# Side-chain replacements in a minibinder against a CYTH domain-containing protein

The site on this CYTH domain-containing protein from Pseudonocardiaceae is built mostly of strands and loops, with acidic and basic side chains crowded among scattered hydrophobic ones. A binder, here an 88-residue helical minibinder, must cover the nonpolar surface while compensating the charges it shields from water.

Target sequence: MAVEIERKFLLGGEPDWSAVRPGSIRRIEFEQVYLRVTEAGEKRIRRRVCDGRVSYEYARLTTARDGVREVEEVEIDGARYDRLMDDRDDSRHVIRKTRTTFPWDDRLYEVDHITDPGSRACWLLEVQVTRPDDAVAIPRFLPVVREVTSEPAYRNAQIALG

Starting binder: GLTPAERAAAKAIFLTVMAELMNEADRNGLFSASSYRAMFRIAVRIMRRPRYRRRLLRLYRRDRRRLMRFIRRLGRRYIRRYLRARAR

The predicted pose of the binder on its target:
């Protein structure tokens, strides 16, 4: 169990990646599937592709409150991923997104390009912080529209509703 | 407080520590989003230790080869600790 604290921002489009040191960038492609729950919180599975390598995870998460959530995540194999698909929450679409991760100044930045569901496609910036009220400097090359940390509509589980 | 030059150096050092931790995570098959976030928390811990911070700043100014050796040693040490904690 880990506590994740992040600030989230809507972007107007794709950043100019030439501003970031090439060796510091990591890209992960996700297929993200929400599972049915009987209690508060979220359960999800993800297929990840990073540098041509495929891996899978299962996670349980609290619903984010002011950018804070508790996360329990384990790696699983493809057979378990396929079995857990039987528990898919039919009210939620599969999320497909590419995450570009890079360090800048004194923080870790993640830019998600969500392409699926198409009706909710967007670019989101997530910044990992150590306290919820940390001051966050936004690099000028990131085309931030506004902060959406406390907007439920930009939680991935809500985006999955379409 | 830190001078402007020391603040700039601290940012450059953080980026280098993060890069090394991410590389060590990759070498150990830890290429998930949660692993990179864990590496961020480790980098913050390293930079918050006064003894490490002072040595990193000194080496940044005086000896970049020794700086890189020290950062790589820290990265390997903390990845081993992280992996041991996960295995429990």

All structures and effects come from comparing predicted complexes, not from measurement. Each mutant is built on and compared with the parent, the best design at that point.

## 1. Phe31→Tyr/Phe40→His

The binder's Phe31, in a loop, rests against target Cys50 and Arg53. Phe40, in helix 2, covers target Arg107, Leu108 and Gln128 through Thr130. On this prediction, the replacements would make binding weaker.

Tyr31 adds a hydrogen bond to Arg53, and His40 makes one to the Asp106 backbone. However, His40 leaves the Gln128–Thr130 stretch, and binder Val44 and Arg48 lose Thr130. The new bonds may not repay the lost packing, and the parent stays.

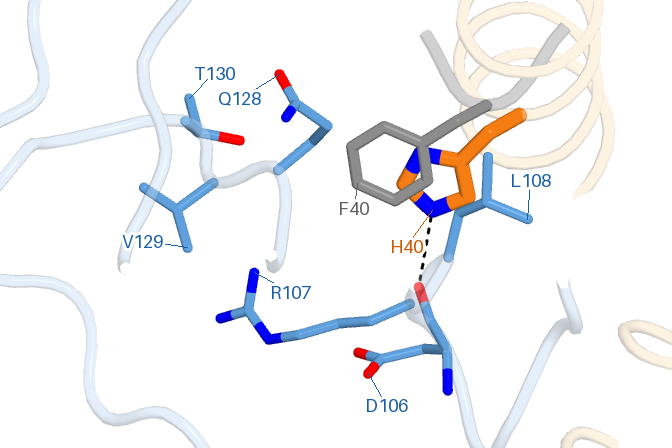
Phe40→His near target Arg107, Leu108 and Gln128, with the old side chain gray, the new one orange and target residues blue. Here and below, any dashes link polar atoms that lie close in one sampled model; only those that persist from model to model count as bonds in the text.

## 2. Ala33→Ser

Binder Ala33, in helix 2, only grazes target Ile28, Phe30, Arg46, Arg99 and Glu110. Introducing serine increases the predicted affinity.

Ser33 hydrogen-bonds to Arg99, although binder Tyr36 loses contact with Ile28. The hydroxyl probably gives the arginine a partner while adding little bulk. This mutant becomes the parent.

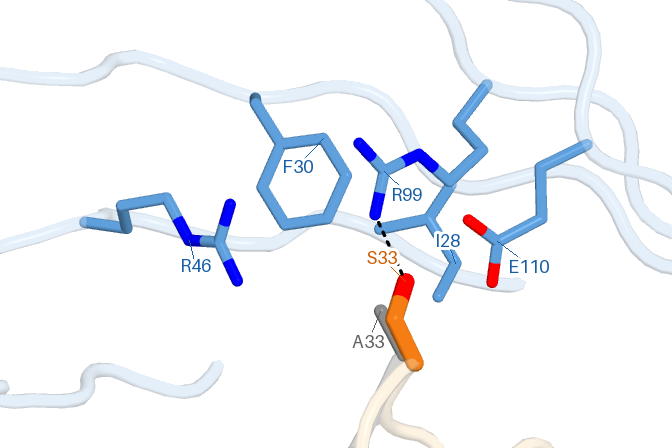
Ala33→Ser among target Ile28, Phe30, Arg46, Arg99 and Glu110.

## 3. Arg37→Lys

Binder Arg37, in helix 2, forms salt bridges with target Glu4, Glu6, Glu110 and Glu126, touches Gln128 and lies near the like-charged Arg99. With lysine, the computed affinity falls.

Lys37 loses the Glu126 bridge but keeps the other contacts. Since the charge is unchanged, arginine's broad guanidinium group probably spans this acidic cluster better than a compact amine. Arg37 is retained.

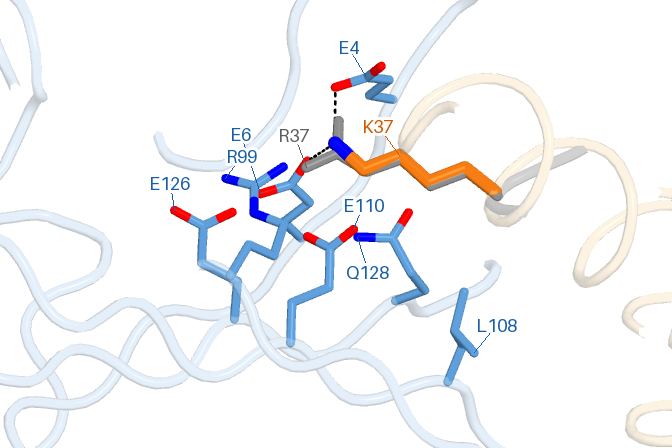
Arg37→Lys beside target Glu4, Glu6, Glu110 and Glu126.

## 4. Lys11→Phe/Asp26→Arg

In binder helix 1, Lys11 forms a salt bridge with target Asp105, and Asp26 with target Arg26. The mutant's modelled binding roughly parallels the parent's.

Both bridges disappear and the binder shifts. Phe11 meets Arg21, Ser24 and Pro103, while the binder's new Arg26 lies against the like-charged Arg53. Fresh packing may offset the lost ion pairs. Neither replacement is kept.

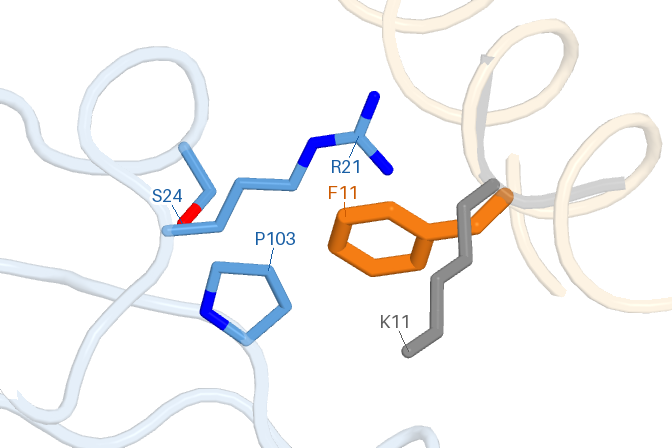
Lys11→Phe near target Arg21, Ser24 and Pro103, with the old binder laid onto the new pose.

## 5. Met22→Tyr/Phe40→Ser

Binder Met22, in helix 1, lies along target Arg26, while Phe40 covers the patch around Leu108. The replacements are predicted to render the binder far less potent at binding.

The binder cannot be placed reliably, so its contacts offer no explanation. Serine removes a large nonpolar surface and tyrosine is stiffer than methionine, so either could contribute. The parent stays.

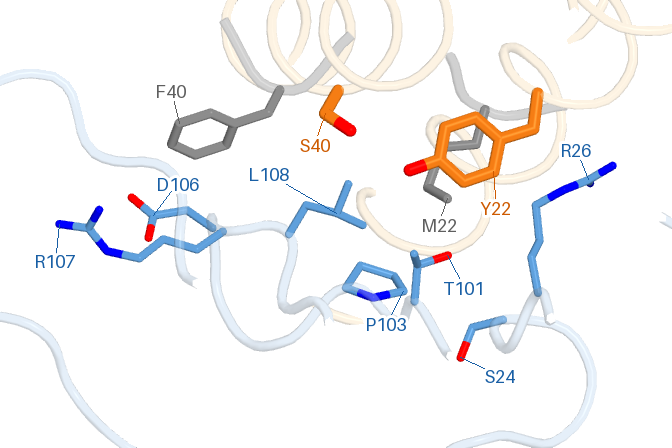
Met22→Tyr/Phe40→Ser with target Arg26, Pro103, Arg107 and Leu108.

## 6. Met22→Lys/Phe40→Gln

The same binder residues change again: Met22, beside target Arg26, and Phe40, over Arg107 and Leu108. Once these replacements are in the sequence, affinity is expected to be much lower.

Again no trustworthy arrangement emerges. Lysine could repel Arg26, and polar, flexible glutamine may substitute poorly for a flat ring, but the effects cannot be separated. Both are discarded.

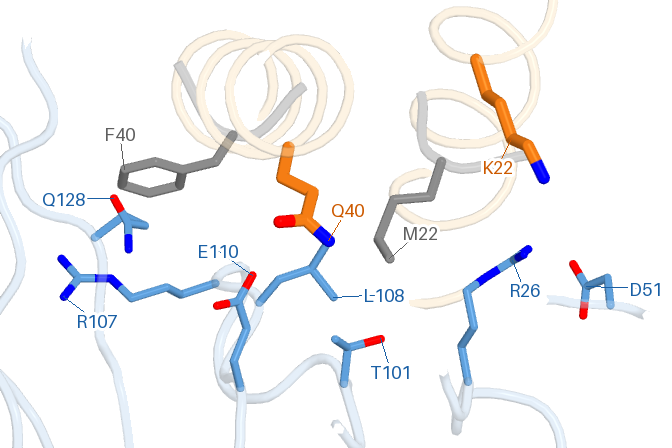
Met22→Lys/Phe40→Gln with target Arg26, Arg107, Leu108 and Gln128.

## 7. Leu15→Val/Phe40→Tyr

Binder Leu15, in helix 1, contacts target Pro103 and Trp104, and Phe40 reaches from Arg107 across to Thr130. On this prediction, the pair would strengthen binding.

Val15 keeps leucine's partners. Tyr40 gives up Val129 and Thr130 but holds Arg107, Leu108 and Gln128, and hydrogen-bonds to the Gln128 backbone. Binder Arg48 also no longer lies near the like-charged target Arg131. A full-sized ring with a polar anchor plausibly helps, though neither replacement is tested alone. This mutant becomes the parent.

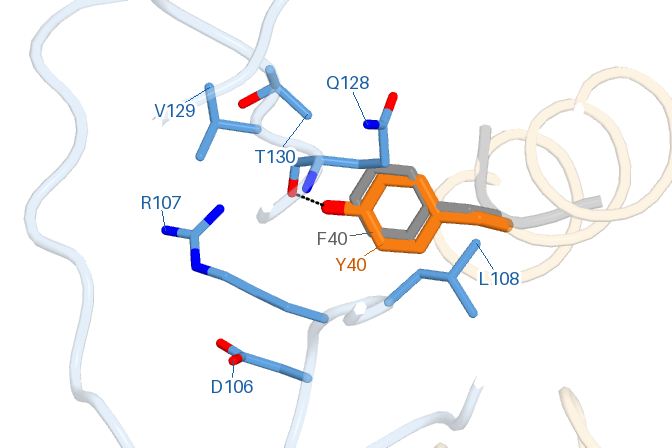
Phe40→Tyr beside target Arg107, Leu108 and Gln128.

## 8. Arg48→Ala

The binder's Arg48, in helix 2, now only brushes target Thr130. Introducing alanine leaves the predicted affinity essentially unchanged.

Ala48 has no persistent target contact, suggesting that the arginine contributes little in this parent. The replacement is not kept.

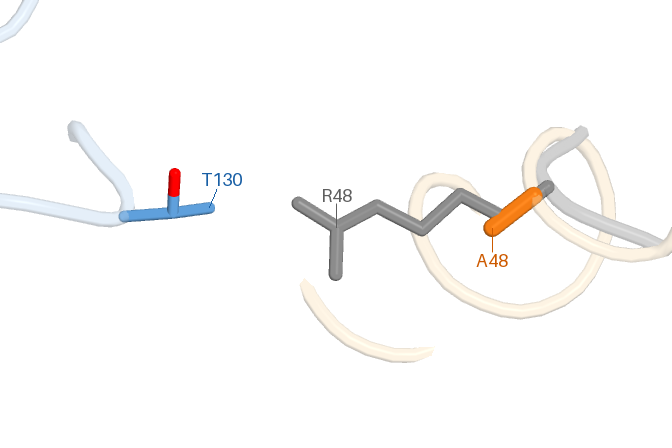
Arg48→Ala near target Thr130.

## 9. Ala12→Val/Ser35→Ala

Neither binder Ala12, in helix 1, nor Ser35, in helix 2, consistently touches the target. With both replaced, the computed affinity stays about where it was.

The new side chains also remain clear of the target, which probably explains the tolerance. The parent stays.

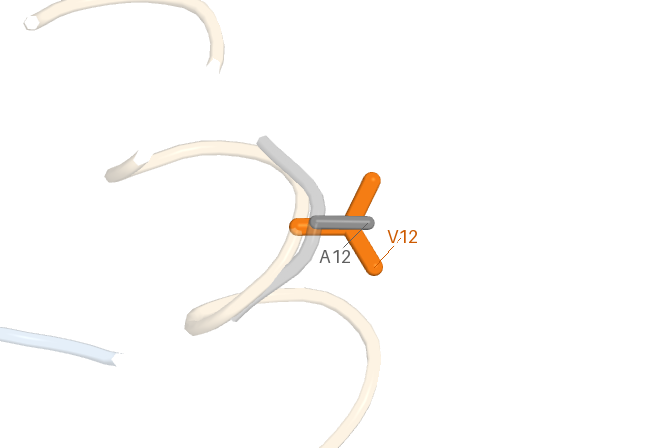
Ala12→Val, with no target residue close enough to be drawn.

## 10. Lys11→Met/Tyr40→Val

Binder Lys11 pairs with target Asp105, while Tyr40 lies against Arg107, Leu108 and Gln128. In modelled binding, the mutant underperforms the parent by a wide margin.

Met11 loses the salt bridge, Val40 reaches only Leu108, and the binder shifts, breaking the hydrogen bond from its Asn23 to target Arg26. Because mutant 4 tolerates losing Lys11, the missing ring is the likelier cause, though this is not isolated. Neither replacement is kept.

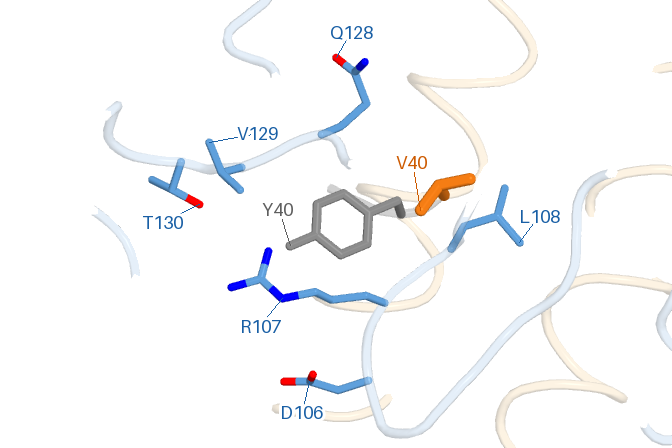
Tyr40→Val near target Arg107, Leu108 and Gln128.

## 11. Lys11→Glu/Phe14→Ala

Binder Lys11 bridges to target Asp105, and Phe14, a turn further along helix 1, covers Asp105, Asp106 and Arg107. The prediction suggests a binder less potent at binding than the parent.

Glu11 sets a negative charge beside Asp105, and Ala14 touches only Asp106. Binder Met18 gains contact with Asp106 and Arg107, apparently without making up for the repulsion and lost ring. The parent stays.

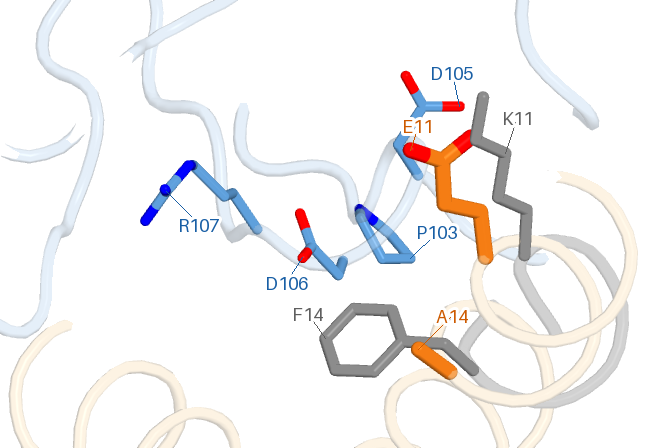
Lys11→Glu/Phe14→Ala beside target Asp105, Asp106 and Arg107.

## 12. Ser33→Glu/Tyr40→Phe

Binder Ser33 hydrogen-bonds to target Arg99, and Tyr40 to the Gln128 backbone. Once both are replaced, affinity is expected to be lower.

Both bonds are lost, although Phe40 regains Val129 and Thr130. Glu33 touches Phe30 and forms a salt bridge with Arg46, but also approaches Glu57 and Glu73. Repulsion and the missing hydrogen bonds may each contribute. Ser33 and Tyr40 are retained.

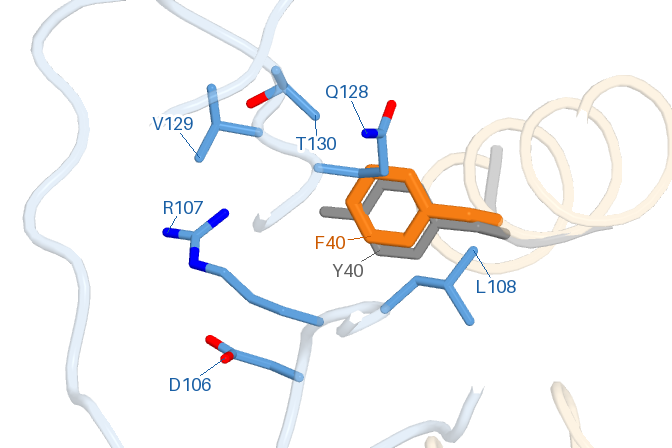
Tyr40→Phe beside target Arg107, Leu108, Gln128, Val129 and Thr130.

## 13. Phe14→Trp/Ser32→Leu

Binder Phe14 covers target Asp105 through Arg107, and Ser32, in the loop, touches the target's Arg48. On this prediction, the replacements would make little difference to binding.

Trp14 keeps those partners and adds a hydrogen bond to the Arg107 backbone, while Leu32 moves to Glu73, Val74 and Glu75. Binder Ser33 loses its bond to Arg99, and Phe31 leaves Cys50. Gains and losses may cancel, and the parent stays.

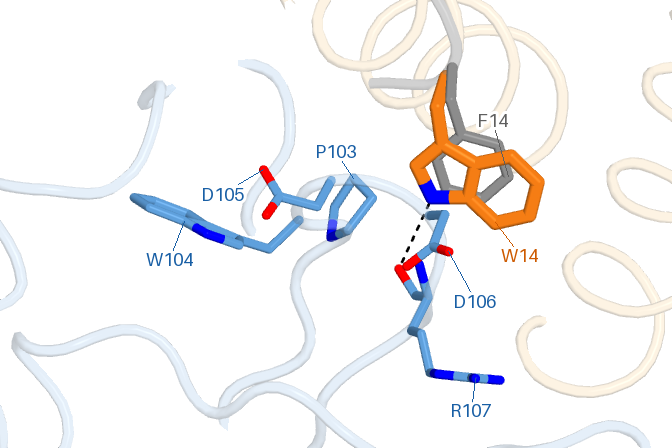
Phe14→Trp near target Asp105, Asp106 and Arg107.

## 14. Gly75→Ala

Binder Gly75, in helix 4, makes no lasting contact with the target. Introducing alanine leaves the predicted affinity about the same.

Ala75 is likewise out of contact. Alanine generally stabilizes helices relative to glycine, but no benefit to binding appears, and it is not kept.

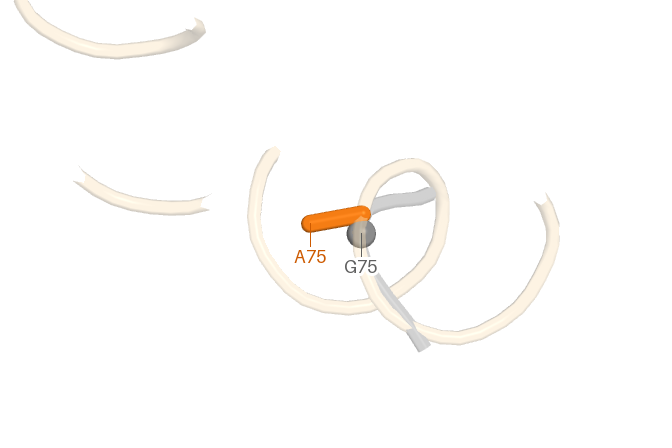
Gly75→Ala, with no target residue near enough to show.

## 15. Met18→Phe

Binder Met18, in helix 1, rests on target Pro103. With phenylalanine, the computed affinity falls.

Phe18 additionally reaches Leu108, but binder Tyr40 loses its hydrogen bond to Gln128 and Arg37 loses packing against Glu4. The rigid ring may disturb the seating of helix 2. Met18 is retained.

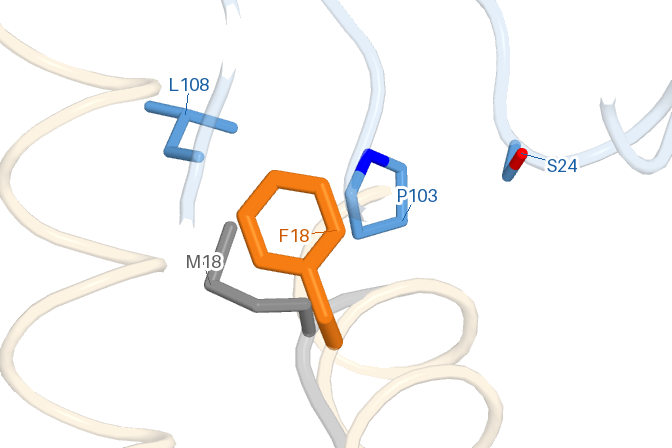
Met18→Phe near target Ser24, Pro103 and Leu108.

## What the predictions favor at this site

The best design is mutant 7, which carries Leu15→Val/Ala33→Ser/Phe40→Tyr. Its interface is modelled with confidence, and it is predicted to bind better than the starting design.

Final binder: GLTPAERAAAKAIFVTVMAELMNEADRNGLFSSSSYRAMYRIAVRIMRRPRYRRRLLRLYRRDRRRLMRFIRRLGRRYIRRYLRARAR

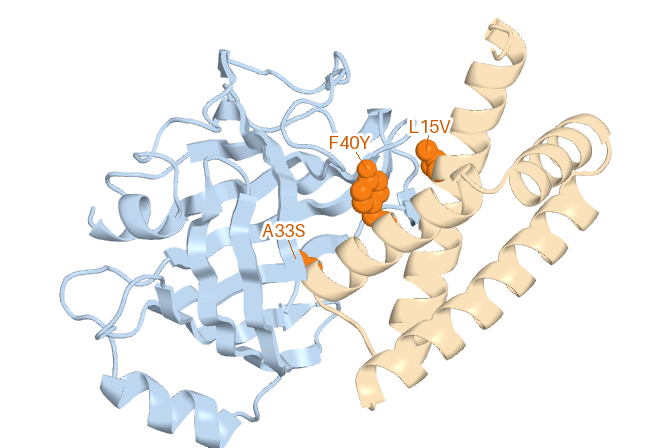
The final complex, with the target pale blue, the binder pale orange and side chains that differ from the start as orange spheres.

On binder helix 2, the predictions favor arginine at 37 for the target's glutamate cluster and a small hydroxyl at 33 facing Arg99. Position 40 appears to need a large aromatic ring over Arg107, Leu108 and Gln128, with tyrosine in the best design. Every mutant with histidine, serine, glutamine or valine there fares worse, though each carries a second replacement.

On helix 1, they favor an aromatic ring at 14 over target Asp105–Arg107, an aliphatic side chain at 15 against Pro103 and Trp104, and flexible methionine at 18. Met22 is best left beside target Arg26, although it is never varied alone. The salt bridges from binder Lys11 and Asp26 appear replaceable when other packing forms, and positions 12, 35, 48 and 75 tolerate the replacements tried.

The predictions disfavor lysine at 37, phenylalanine at 18 and, less certainly, acidic side chains at 11 or 33, near the target's own carboxylates. An added contact tends not to help when it costs established ones.